The target was a DUF4360 domain-containing protein from Actinomadura: MAVLVATAAGLPLAATPSASASVDPPPDRDAMMIKIASVSGSGCPFGTAAVTVADDDKSFAVTYGDYTAQAGGASAPARSRKTCQLALKVYVPKNVTYGIISTDHRGYAFLQDGARATHSAGAYFHGQAREMTAHEVNGPYDSVWQFTDQSDLGEFLWKPCGQDPTFDISTELRVDKGGSDPSKANLIAMDATDGTMKTTYHLAWKACP

The starting antibody Fv (chains H: and L:, each numbered sequentially; target residues carry no prefix) was: VH: EVQLVESGGGLVQPGGSLRLSCAASEFTSGFQILSWVRQAPGKGLEWVSVIFLGGRTSYADSVKGRFTISRDSSKNTLYLQMNSLRAEDTAVYYCARYDILTNEVYWGQGTLVTVSS VL: DIQMTQPPSPLFASVGDRVTITCRASQSVLFFLAWYQQKPGKAPKLLIYKTSNLQSGVPSRFSGSGSETEFTLTISSLQPDDFATYYCQQFHKVPYTFGQGTKVEIK

Predicted complex (target, then binder):
């Protein structure tokens, strides 16, 4: 008897998701290894992104070392939009595959009254349709933010068995000073100097034929 | 040019308290991660505490429960409240500020804390 | 806690030498590693942030490299001003531990 409760920053009503333990547990041994095959974008200069696989192979995380967008004050307009495109080579045994069941994005924002920031993200296996999800933070704001993107099991895509596509990640951070005091700075960041600032990709596993 | 000045060090008996301050000489951006680091006489550097953007704090195990890091953004000042001081807390205490926009780190010149009977 | 290990002091060198100082972490710190220089009676000075990023005002003869558990600070041509103690520090997981320091001394 277990009730799965999806919660945000408040106390939402309990939801009864229909998805049950239809996913397999991770393989018995260290099954997953990930390398960054390519990096581009103003938000992840070379050498500033890293990937870590969880010990239980139930997730992996991407950390960004220099991913900050800003607007207002003396900030140049080009700094108000930062992007990052990563292509990951993900190695798993041939008898299993995986998919992304949910993604947690965590960062920091500092926004004046009248300003806003947006985090946009999409992730897909190379060759599949790309979809971006956006979340907005409105000023005044001076705190950590966290956004969770959840997929229904029947609707998310598995890595195709027998193929080795890259796992492609696209993100954007954007700040708009709007009607805020133009002399004051605004920012949104995923800078992992605070070690809690990262994106975590939660995995589902299944057998390949 | 930003200069950091620590103050509040001195001689104190075991079990006593001190409050250290670290002030910047001029305005800095508001996007700084702030730290205390100490160095016992003749020893290496030891991280003490950090306050992150958004106000989350963390402490070395050796000081947890006795020391409290805080900041006053209106005065551009970082504090370290040190209670239940012990002889092993004797050190020069440095404040350090990391600016996430410029990737610059500034250190103060340090303030000596001596815990002795 | 993540232990950071540096070569024992002293490291003897002459002006003009290429000097390398290694730093090994007991577990991965990804790229979250800094290098500091300290002279007697002075505060530490940041040289390298996030493994390889040279701080403003630091001479270009200093460079950093590595990842995960193995890191190197390199001084391409040692100058008289470079005789000092060098510390690495990881800032991946609290506590943000330092190496024990490596003192570079004149040969």
């Amino acid at each position: 008897m277990a009730v799965l409760v999806a919660t945000a920053a408040g106390l939402p009503l309990a939801a009864t998701p229909s998805a049950s333990a239809s996913v397999d547990p991770p393989p018995d041994r260290d099954a997953m290894m990930i390398k960054i095959a390519s990096v581009s974008g103003s938000g992840c200069p070379f050498g500033t992104a890293a990937v870590t696989v969880a010990d239980d192979d139930k997730s992996f995380a991407v950390t960004y070392g220099d991913y900050t967008a800003q607007a207002g004050g003396a900030s140049a307009p080009a700094r108000s939009r930062k992007t990052c495109q990563l292509a990951l080579k993900v190695y798993v045994p041939k008898n299993v595959t995986y998919g992304i069941i949910s993604t947690d994005h965590r960062g920091y924002a500092f926004l004046q009254d009248g300003a806003r920031a947006t985090h946009s993200a999409g992730a897909y296996f190379h060759g599949q349709a790309r979809e971006m999800t956006a979340h907005e933070v409105n000023g005044p704001y001076d705190s950590v933010w966290q956004f969770t993107d959840q997929s229904d099991l029947g609707e998310f895509l598995w890595k195709p068995c027998g193929q080795d596509p890259t796992f492609d990640i696209s993100t954007e951070l954007r700040v708009d000073k709007g009607g805020s005091d133009p002399s004051k700075a605004n920012l949104i960041a995923m800078d992992a100097t605070d070690g809690t600032m990262k994106t975590t990709y939660h995995l589902a596993w299944k057998a390949c034929p | 040019e930003v200069q950091l000045v620590e103050s509040g060090g001195g001689l104190v008996q075991p079990g006593g308290s001190l409050r250290l301050s670290c002030a910047a000489s001029e305005f800095t951006s508001g996007f700084q991660i702030l730290s205390w680091v100490r160095q016992a006489p003749g020893k290496g550097l030891e991280w003490v505490s950090v306050i992150f953007l958004g106000g989350r704090t963390s402490y070395a195990d050796s000081v947890k429960g006795r020391f409290t890091i805080s900041r006053d953004s209106s005065k551009n000042t970082l504090y370290l409240q040190m209670n239940s001081l012990r002889a092993e807390d004797t050190a020069v205490y440095y404040c350090a500020r990391y600016d996430i926009l410029t990737n610059e780190v500034y250190w103060g010149q340090g303030t000596l804390v001596t815990v002795s009977s | 806690d993540i232990q950071m290990t540096q070569p024992p002091s002293p490291l003897f060198a002459s002006v003009g030498d290429r000097v390398t100082i290694t730093c090994r972490a007991s577990q991965s710190v990804l790229f979250f590693l800094a290098w500091y220089q300290q002279k007697p009676g002075k505060a530490p000075k940041l040289l390298i942030y996030k493994t390889s990023n040279l701080q403003s005002g630091v001479p270009s003869r200093f460079s950093g490299s590595g990842s995960e558990t193995e890191f190197t600070l390199t001084i391409s041509s040692l100058q008289p001003d470079d005789f000092a103690t060098y510390y690495c520090q990881q800032f991946h997981k609290v506590p943000y531990t330092f190496g024990q320091g490596t003192k570079v001394e004149i040969k």

All structures and effects on binding described here were computed, not measured.

Under H:p.Phe52Leu, predicted affinity moved upward, and this mutant became the template for further swaps. In CDR-H2, phenylalanine had rested against Asp194, which leucine only grazed. H:Leu101 gained contact with Leu187, while H:Tyr98 and L:Phe91 left Thr193. These shifts did not clearly explain the gain.

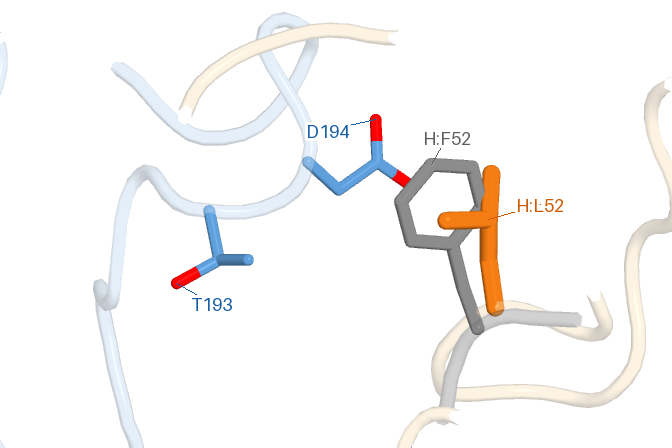
H:p.Phe52Leu is shown with Thr193 and Asp194, the old side chain gray, the new one orange and target residues blue. Throughout, dashed lines are the polar contacts of just the one model drawn; some don't hold up in repeat predictions, and the text doesn't count them.

The L:p.Phe32Asn mutant looked, in the model, like a far worse binder than the template. The CDR-L1 ring had covered the target's loop residues Gly65, Ala192 and Thr193. With asparagine, no reliable binding arrangement emerged, perhaps because a small polar amide could not replace that broad surface.

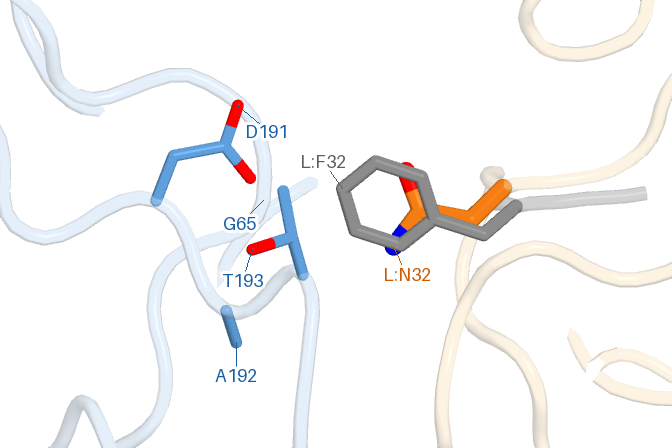
L:p.Phe32Asn is shown with Gly65, Ala192 and Thr193.

The H:p.Gly30Asp mutant was predicted to bind the target far worse. The backbone of this CDR-H1 glycine had hydrogen-bonded to Tyr108, and the mutant could not be placed with confidence. Aspartate may have fitted poorly in the loop as it then stood.

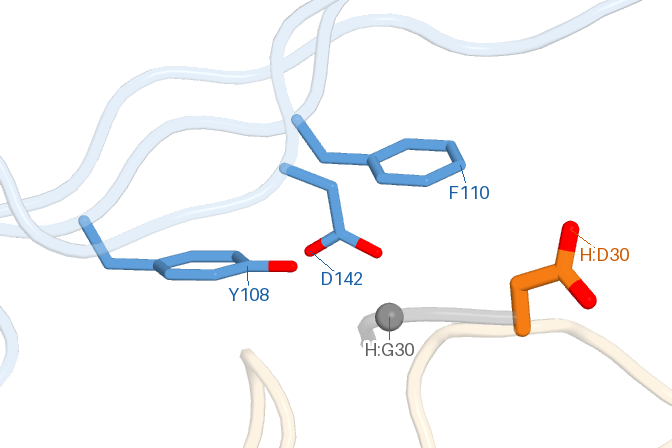
H:p.Gly30Asp is overlaid on the earlier pose beside Tyr108, Phe110 and Asp142.

Introducing L:p.Phe31Tyr lowered predicted binding. This CDR-L1 phenylalanine had lain against Thr48, Gly65 and Asp66. Tyrosine exchanged Asp66 for Gly47 and hydrogen-bonded to the Gly65 backbone, which possibly did not repay the cost of stripping water from its hydroxyl.

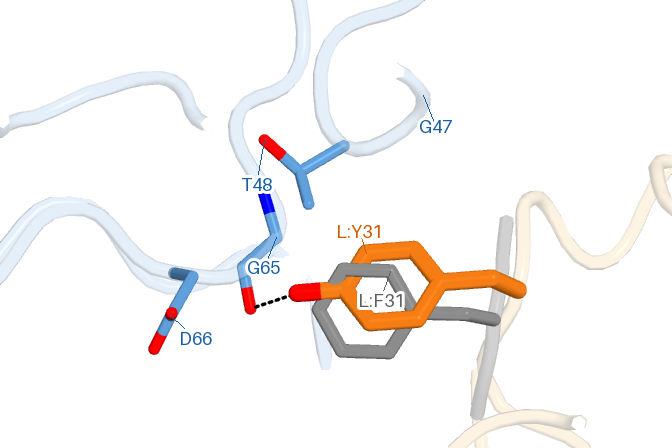
L:p.Phe31Tyr appears with Gly47, Thr48, Gly65 and Asp66.

The H:p.Arg56Ser + L:p.Lys50Asn mutant lost computed affinity. Two salt bridges disappeared, from H:Arg56 in CDR-H2 to Asp194 and from L:Lys50 in CDR-L2 to Asp66. Serine made no stable contact, and asparagine only brushed Gly65. Removing the positive charge near Arg106 apparently did not compensate.

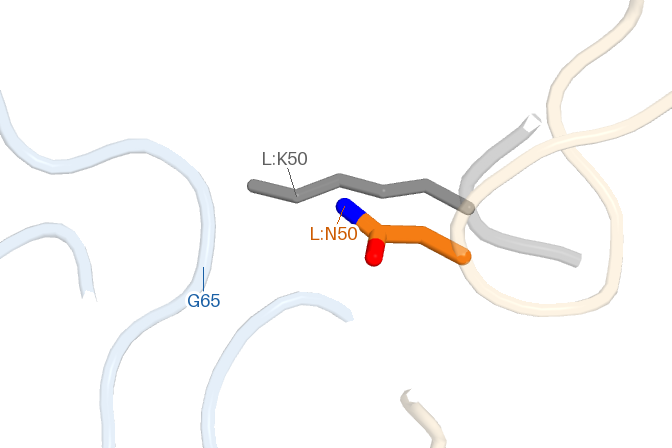
L:p.Lys50Asn appears beside Gly65, with the old binder overlaid on the new pose.

Under L:p.Phe31Tyr + L:p.Phe32Ser, predicted affinity moved sharply downward. The adjacent rings had spanned Thr48, Gly65, Asp66, Ala192 and Thr193, and the mutant had no dependable pose. Since the tyrosine alone had cost less, losing the L:Phe32 ring probably deepened the drop.

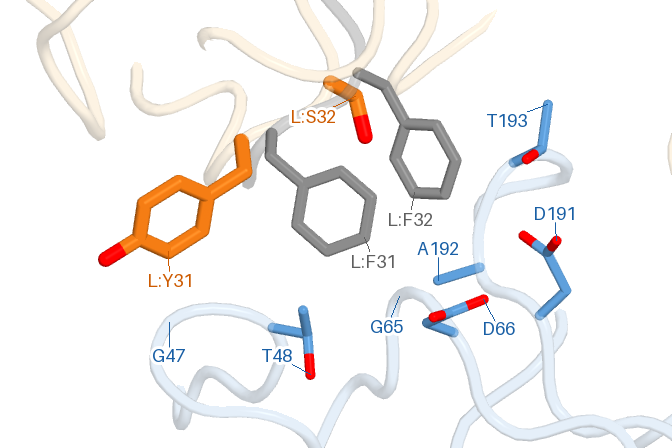
L:p.Phe31Tyr + L:p.Phe32Ser is overlaid on the earlier pose near Thr48, Gly65, Ala192 and Thr193.

The H:p.Ser29Asn + L:p.Phe31Val mutant looked like a worse binder than the template in the prediction. In CDR-H1, asparagine settled against Phe110, which serine had only skimmed. Valine kept Thr48 but lost Gly65 and Asp66, suggesting insufficient reach, although neither swap was tested alone.

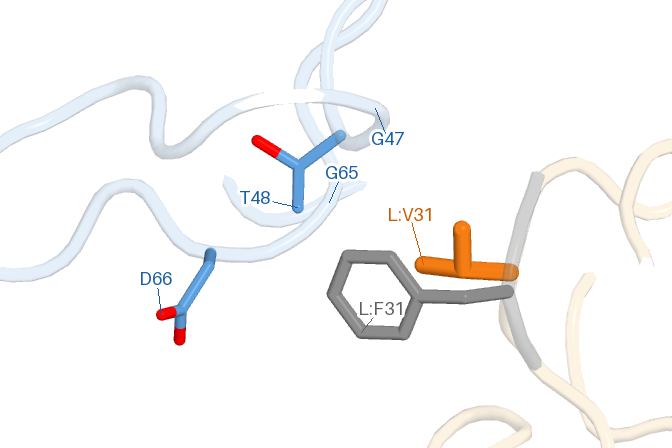
L:p.Phe31Val is shown with Thr48, Gly65 and Asp66.

The L:p.Leu30Ile + L:p.His92Asn mutant was predicted to bind far better and became the template. In CDR-L3, histidine had touched Ala192 and bonded to its backbone. Asparagine instead hydrogen-bonded to the Gly195 backbone through both its main chain and its amide, a plausible fit to an exposed glycine. In CDR-L1, isoleucine traded leucine's packing against Ala50 for light contact with Ala50, Thr52 and Thr63. L:Phe31 shifted from Thr48 to Thr63, L:Phe32 gained Asp194 and H:Leu53 reached Thr193, while H:Arg56 lost its salt bridge. The two swaps' contributions could not be separated.

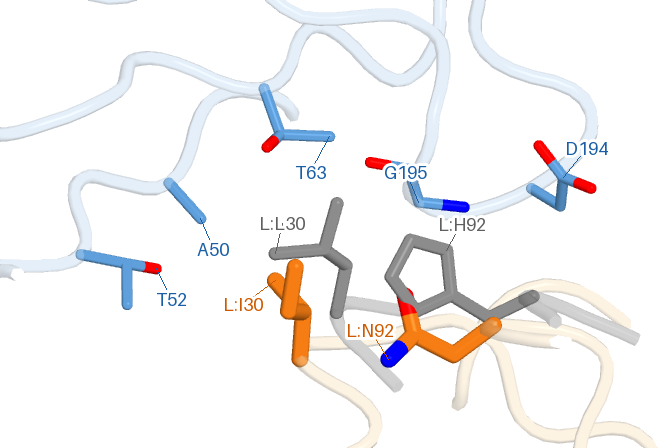
L:p.Leu30Ile + L:p.His92Asn appears with Ala50, Thr63 and Gly195, the old binder overlaid on the new pose.

Introducing L:p.Asn92Thr lowered modelled binding. Threonine kept the main-chain bond to Gly195 but lost the side-chain one, and H:Leu53 left Thr193. Its shorter, branched side chain probably could not reach where the amide had.

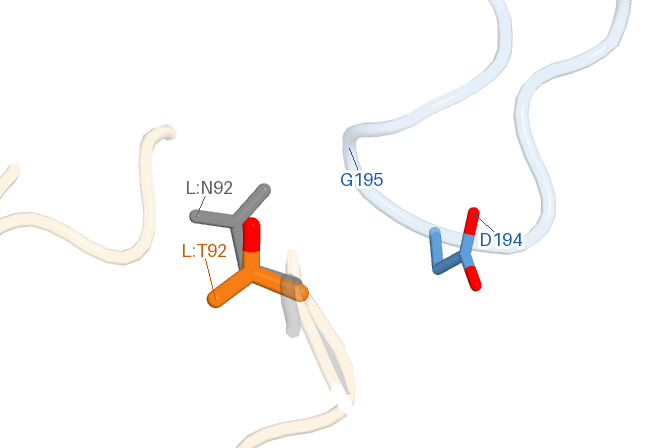
L:p.Asn92Thr is shown with Asp194 and Gly195.

The H:p.Gly54Tyr + H:p.Asn103Asp + L:p.Phe31Ser mutant lost much of its predicted affinity. H:Gly54 in CDR-H2 had bordered Tyr108, Asp142 and Ser143, H:Asn103 in CDR-H3 had grazed Asp191, and L:Phe31 had covered Ala50, Thr63 and Gly65. With no trustworthy pose, crowding, charge repulsion and lost packing all remained possible causes.

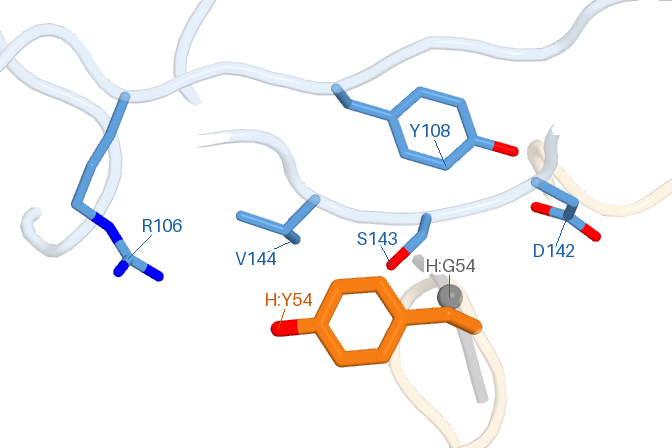
H:p.Gly54Tyr is overlaid on the earlier pose near Tyr108, Asp142 and Ser143.

Under L:p.Phe31His + L:p.Phe32Leu, computed affinity moved downward. Histidine kept Gly65 but exchanged Ala50 and Thr63 for Thr48. Leucine met only Gly65 and Ala192, whereas phenylalanine had spanned Thr63 and Ala192 through Gly195. A restored H:Arg56 bridge to Asp194 and a new H:Ser29 bond to Asp142 apparently did not offset the reduced packing.

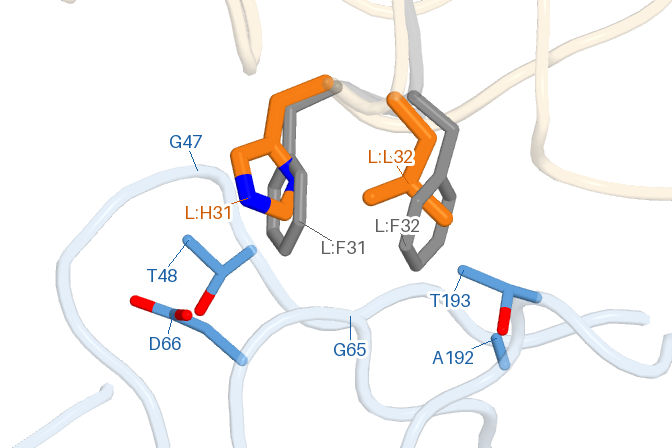
L:p.Phe31His + L:p.Phe32Leu appears with Thr48, Gly65 and Ala192, the old binder overlaid on the new pose.

The H:p.Gly30Asp + H:p.Phe31Pro + H:p.Val105Ser mutant looked like a better binder in the model and became the template. In CDR-H1, phenylalanine had contacted Phe110 and Leu187; proline lay against Tyr108 and Phe110, aromatic partners that often suit its ring. Aspartate gave up glycine's bond to Tyr108 and just reached Ala185, while H:Leu53 left Thr193. Neither residue at H:105 in CDR-H3 made steady contact. H:p.Gly30Asp had fared badly alone on an earlier template, so its effect seemed to depend on context, possibly the neighbouring proline.

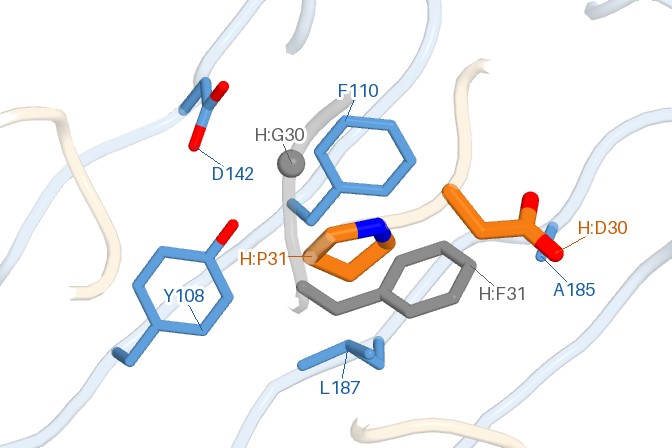
H:p.Gly30Asp + H:p.Phe31Pro is shown with Tyr108, Phe110, Ala185 and Leu187.

The L:p.Phe32Tyr + L:p.Lys50Arg + L:p.Phe91Leu mutant was predicted to bind worse. Tyrosine added a bond to the Asp194 backbone but lost Ala192. Arginine kept lysine's bond to the Gly65 backbone but neither its Ala192 bond nor its Asp191 salt bridge, hinting that charge alone was insufficient. In CDR-L3, leucine only skimmed Thr193, where phenylalanine had packed.

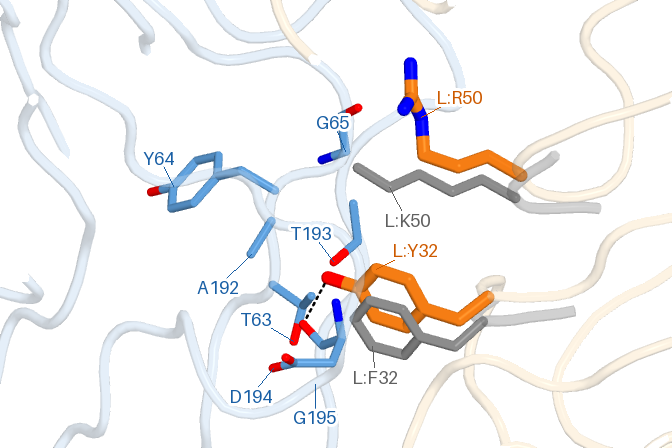
L:p.Phe32Tyr + L:p.Lys50Arg appears with Thr63, Gly65, Ala192 and Asp194.

Introducing H:p.Leu52Arg + L:p.Phe31Leu + L:p.Tyr49Arg greatly lowered predicted binding. H:Arg52 formed a salt bridge with Asp194, but L:Leu31 merely brushed Thr48 and Ala50, giving up the ring's hold on Ala50, Thr63 and Gly65. Framework position L:49 remained marginal to Thr193. Lost packing may have outweighed the new bridge.

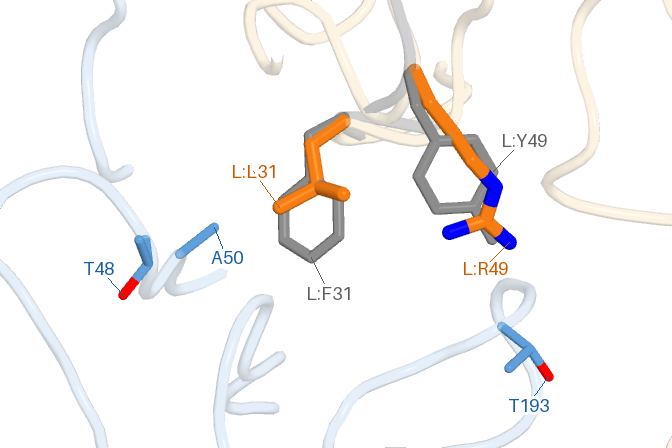
L:p.Phe31Leu + L:p.Tyr49Arg appears with Thr48, Ala50 and Thr193, the old binder overlaid on the new pose.

The H:p.Ile33Lys + L:p.Phe31Met mutant lost modelled affinity. In CDR-H1, lysine replaced isoleucine's packing against Thr193 with a hydrogen bond to its backbone, and L:Phe32 also lost Thr193. Methionine retained only Thr63, so both sites seemed to surrender nonpolar contact.

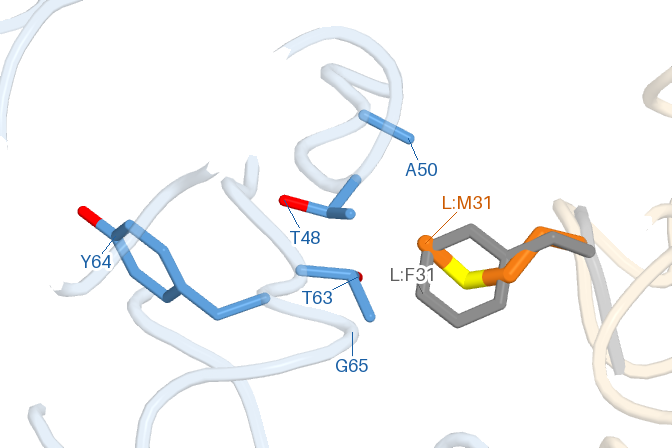
L:p.Phe31Met is shown with Ala50, Thr63 and Gly65.

Under H:p.Leu53Phe + L:p.Lys50Gln, predicted affinity fell steeply. H:Leu53 in CDR-H2 had leaned on Tyr108, and L:Lys50 had linked Gly65, Ala192 and Asp191. The mutant's placement was uncertain, but the larger ring may have crowded Tyr108, and neutral glutamine could not form a salt bridge.

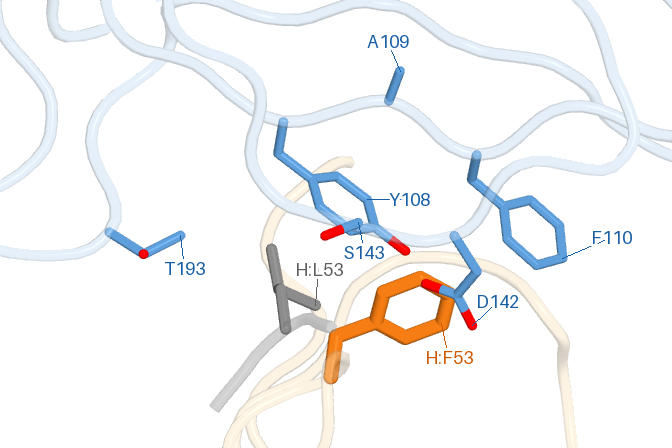
H:p.Leu53Phe is overlaid on the earlier pose near Tyr108, Phe110 and Thr193.

The L:p.Phe32Lys mutant looked, as modelled, like a far worse binder than the template. Lysine touched Ala192 and bonded to its backbone but abandoned Thr63 and Thr193 through Gly195. L:Phe31 slid from Ala50 and Thr63 to Thr48, and L:Lys50 lost its Ala192 bond, although the H:Arg56 bridge to Asp194 returned. The ring had probably helped position its neighbours too.

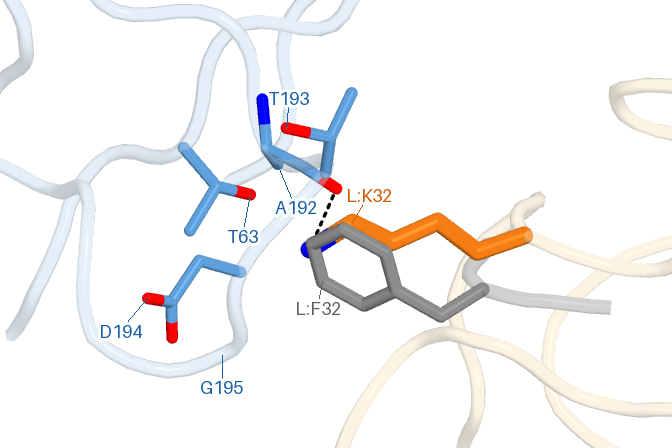
L:p.Phe32Lys is shown with Thr63 and Ala192 through Gly195.

The best design, predicted to bind far better than the start, carried H:p.Gly30Asp + H:p.Phe31Pro + H:p.Phe52Leu + H:p.Val105Ser + L:p.Leu30Ile + L:p.His92Asn: VH: EVQLVESGGGLVQPGGSLRLSCAASEFTSDPQILSWVRQAPGKGLEWVSVILLGGRTSYADSVKGRFTISRDSSKNTLYLQMNSLRAEDTAVYYCARYDILTNESYWGQGTLVTVSS VL: DIQMTQPPSPLFASVGDRVTITCRASQSVIFFLAWYQQKPGKAPKLLIYKTSNLQSGVPSRFSGSGSETEFTLTISSLQPDDFATYYCQQFNKVPYTFGQGTKVEIK

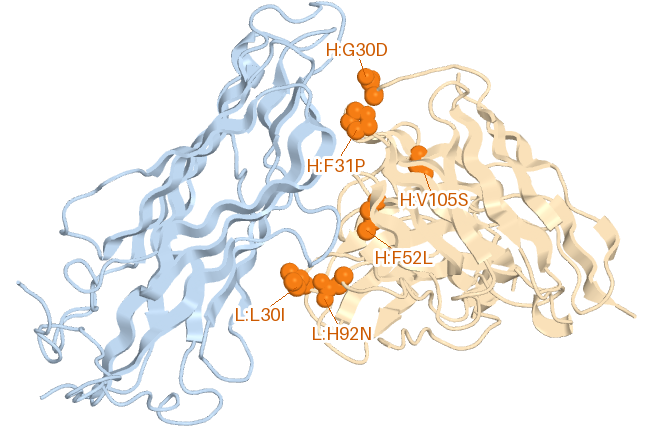
The final complex is shown with the target pale blue, the binder pale orange and side chains that differ from the start as orange spheres.

Overall, the predictions favored a binder that held the Asp191 to Gly195 loop with aromatic packing and well-placed polar groups. They preferred phenylalanine at L:32 along that loop and at L:31 over Ala50, Thr63 and Gly65; every mutant altering either fared worse. They also favored asparagine at L:92 for the Gly195 backbone and lysine at L:50 for Asp191 and nearby backbone, although the lysine was never swapped alone.

In the confidently modelled final interface, nonpolar H:Ile33 and L:Phe91 met Thr193, and L:Tyr96 hydrogen-bonded to Asp194. H:Pro31, H:Leu53 and H:Leu101 supplied nonpolar cover for Tyr108, Phe110 and Leu187. The predictions argued against shrinking the CDR-L1 rings or making them polar, against placing aspartate at H:30 on its own, and against trading packing for an extra hydrogen bond or a salt bridge to Asp194.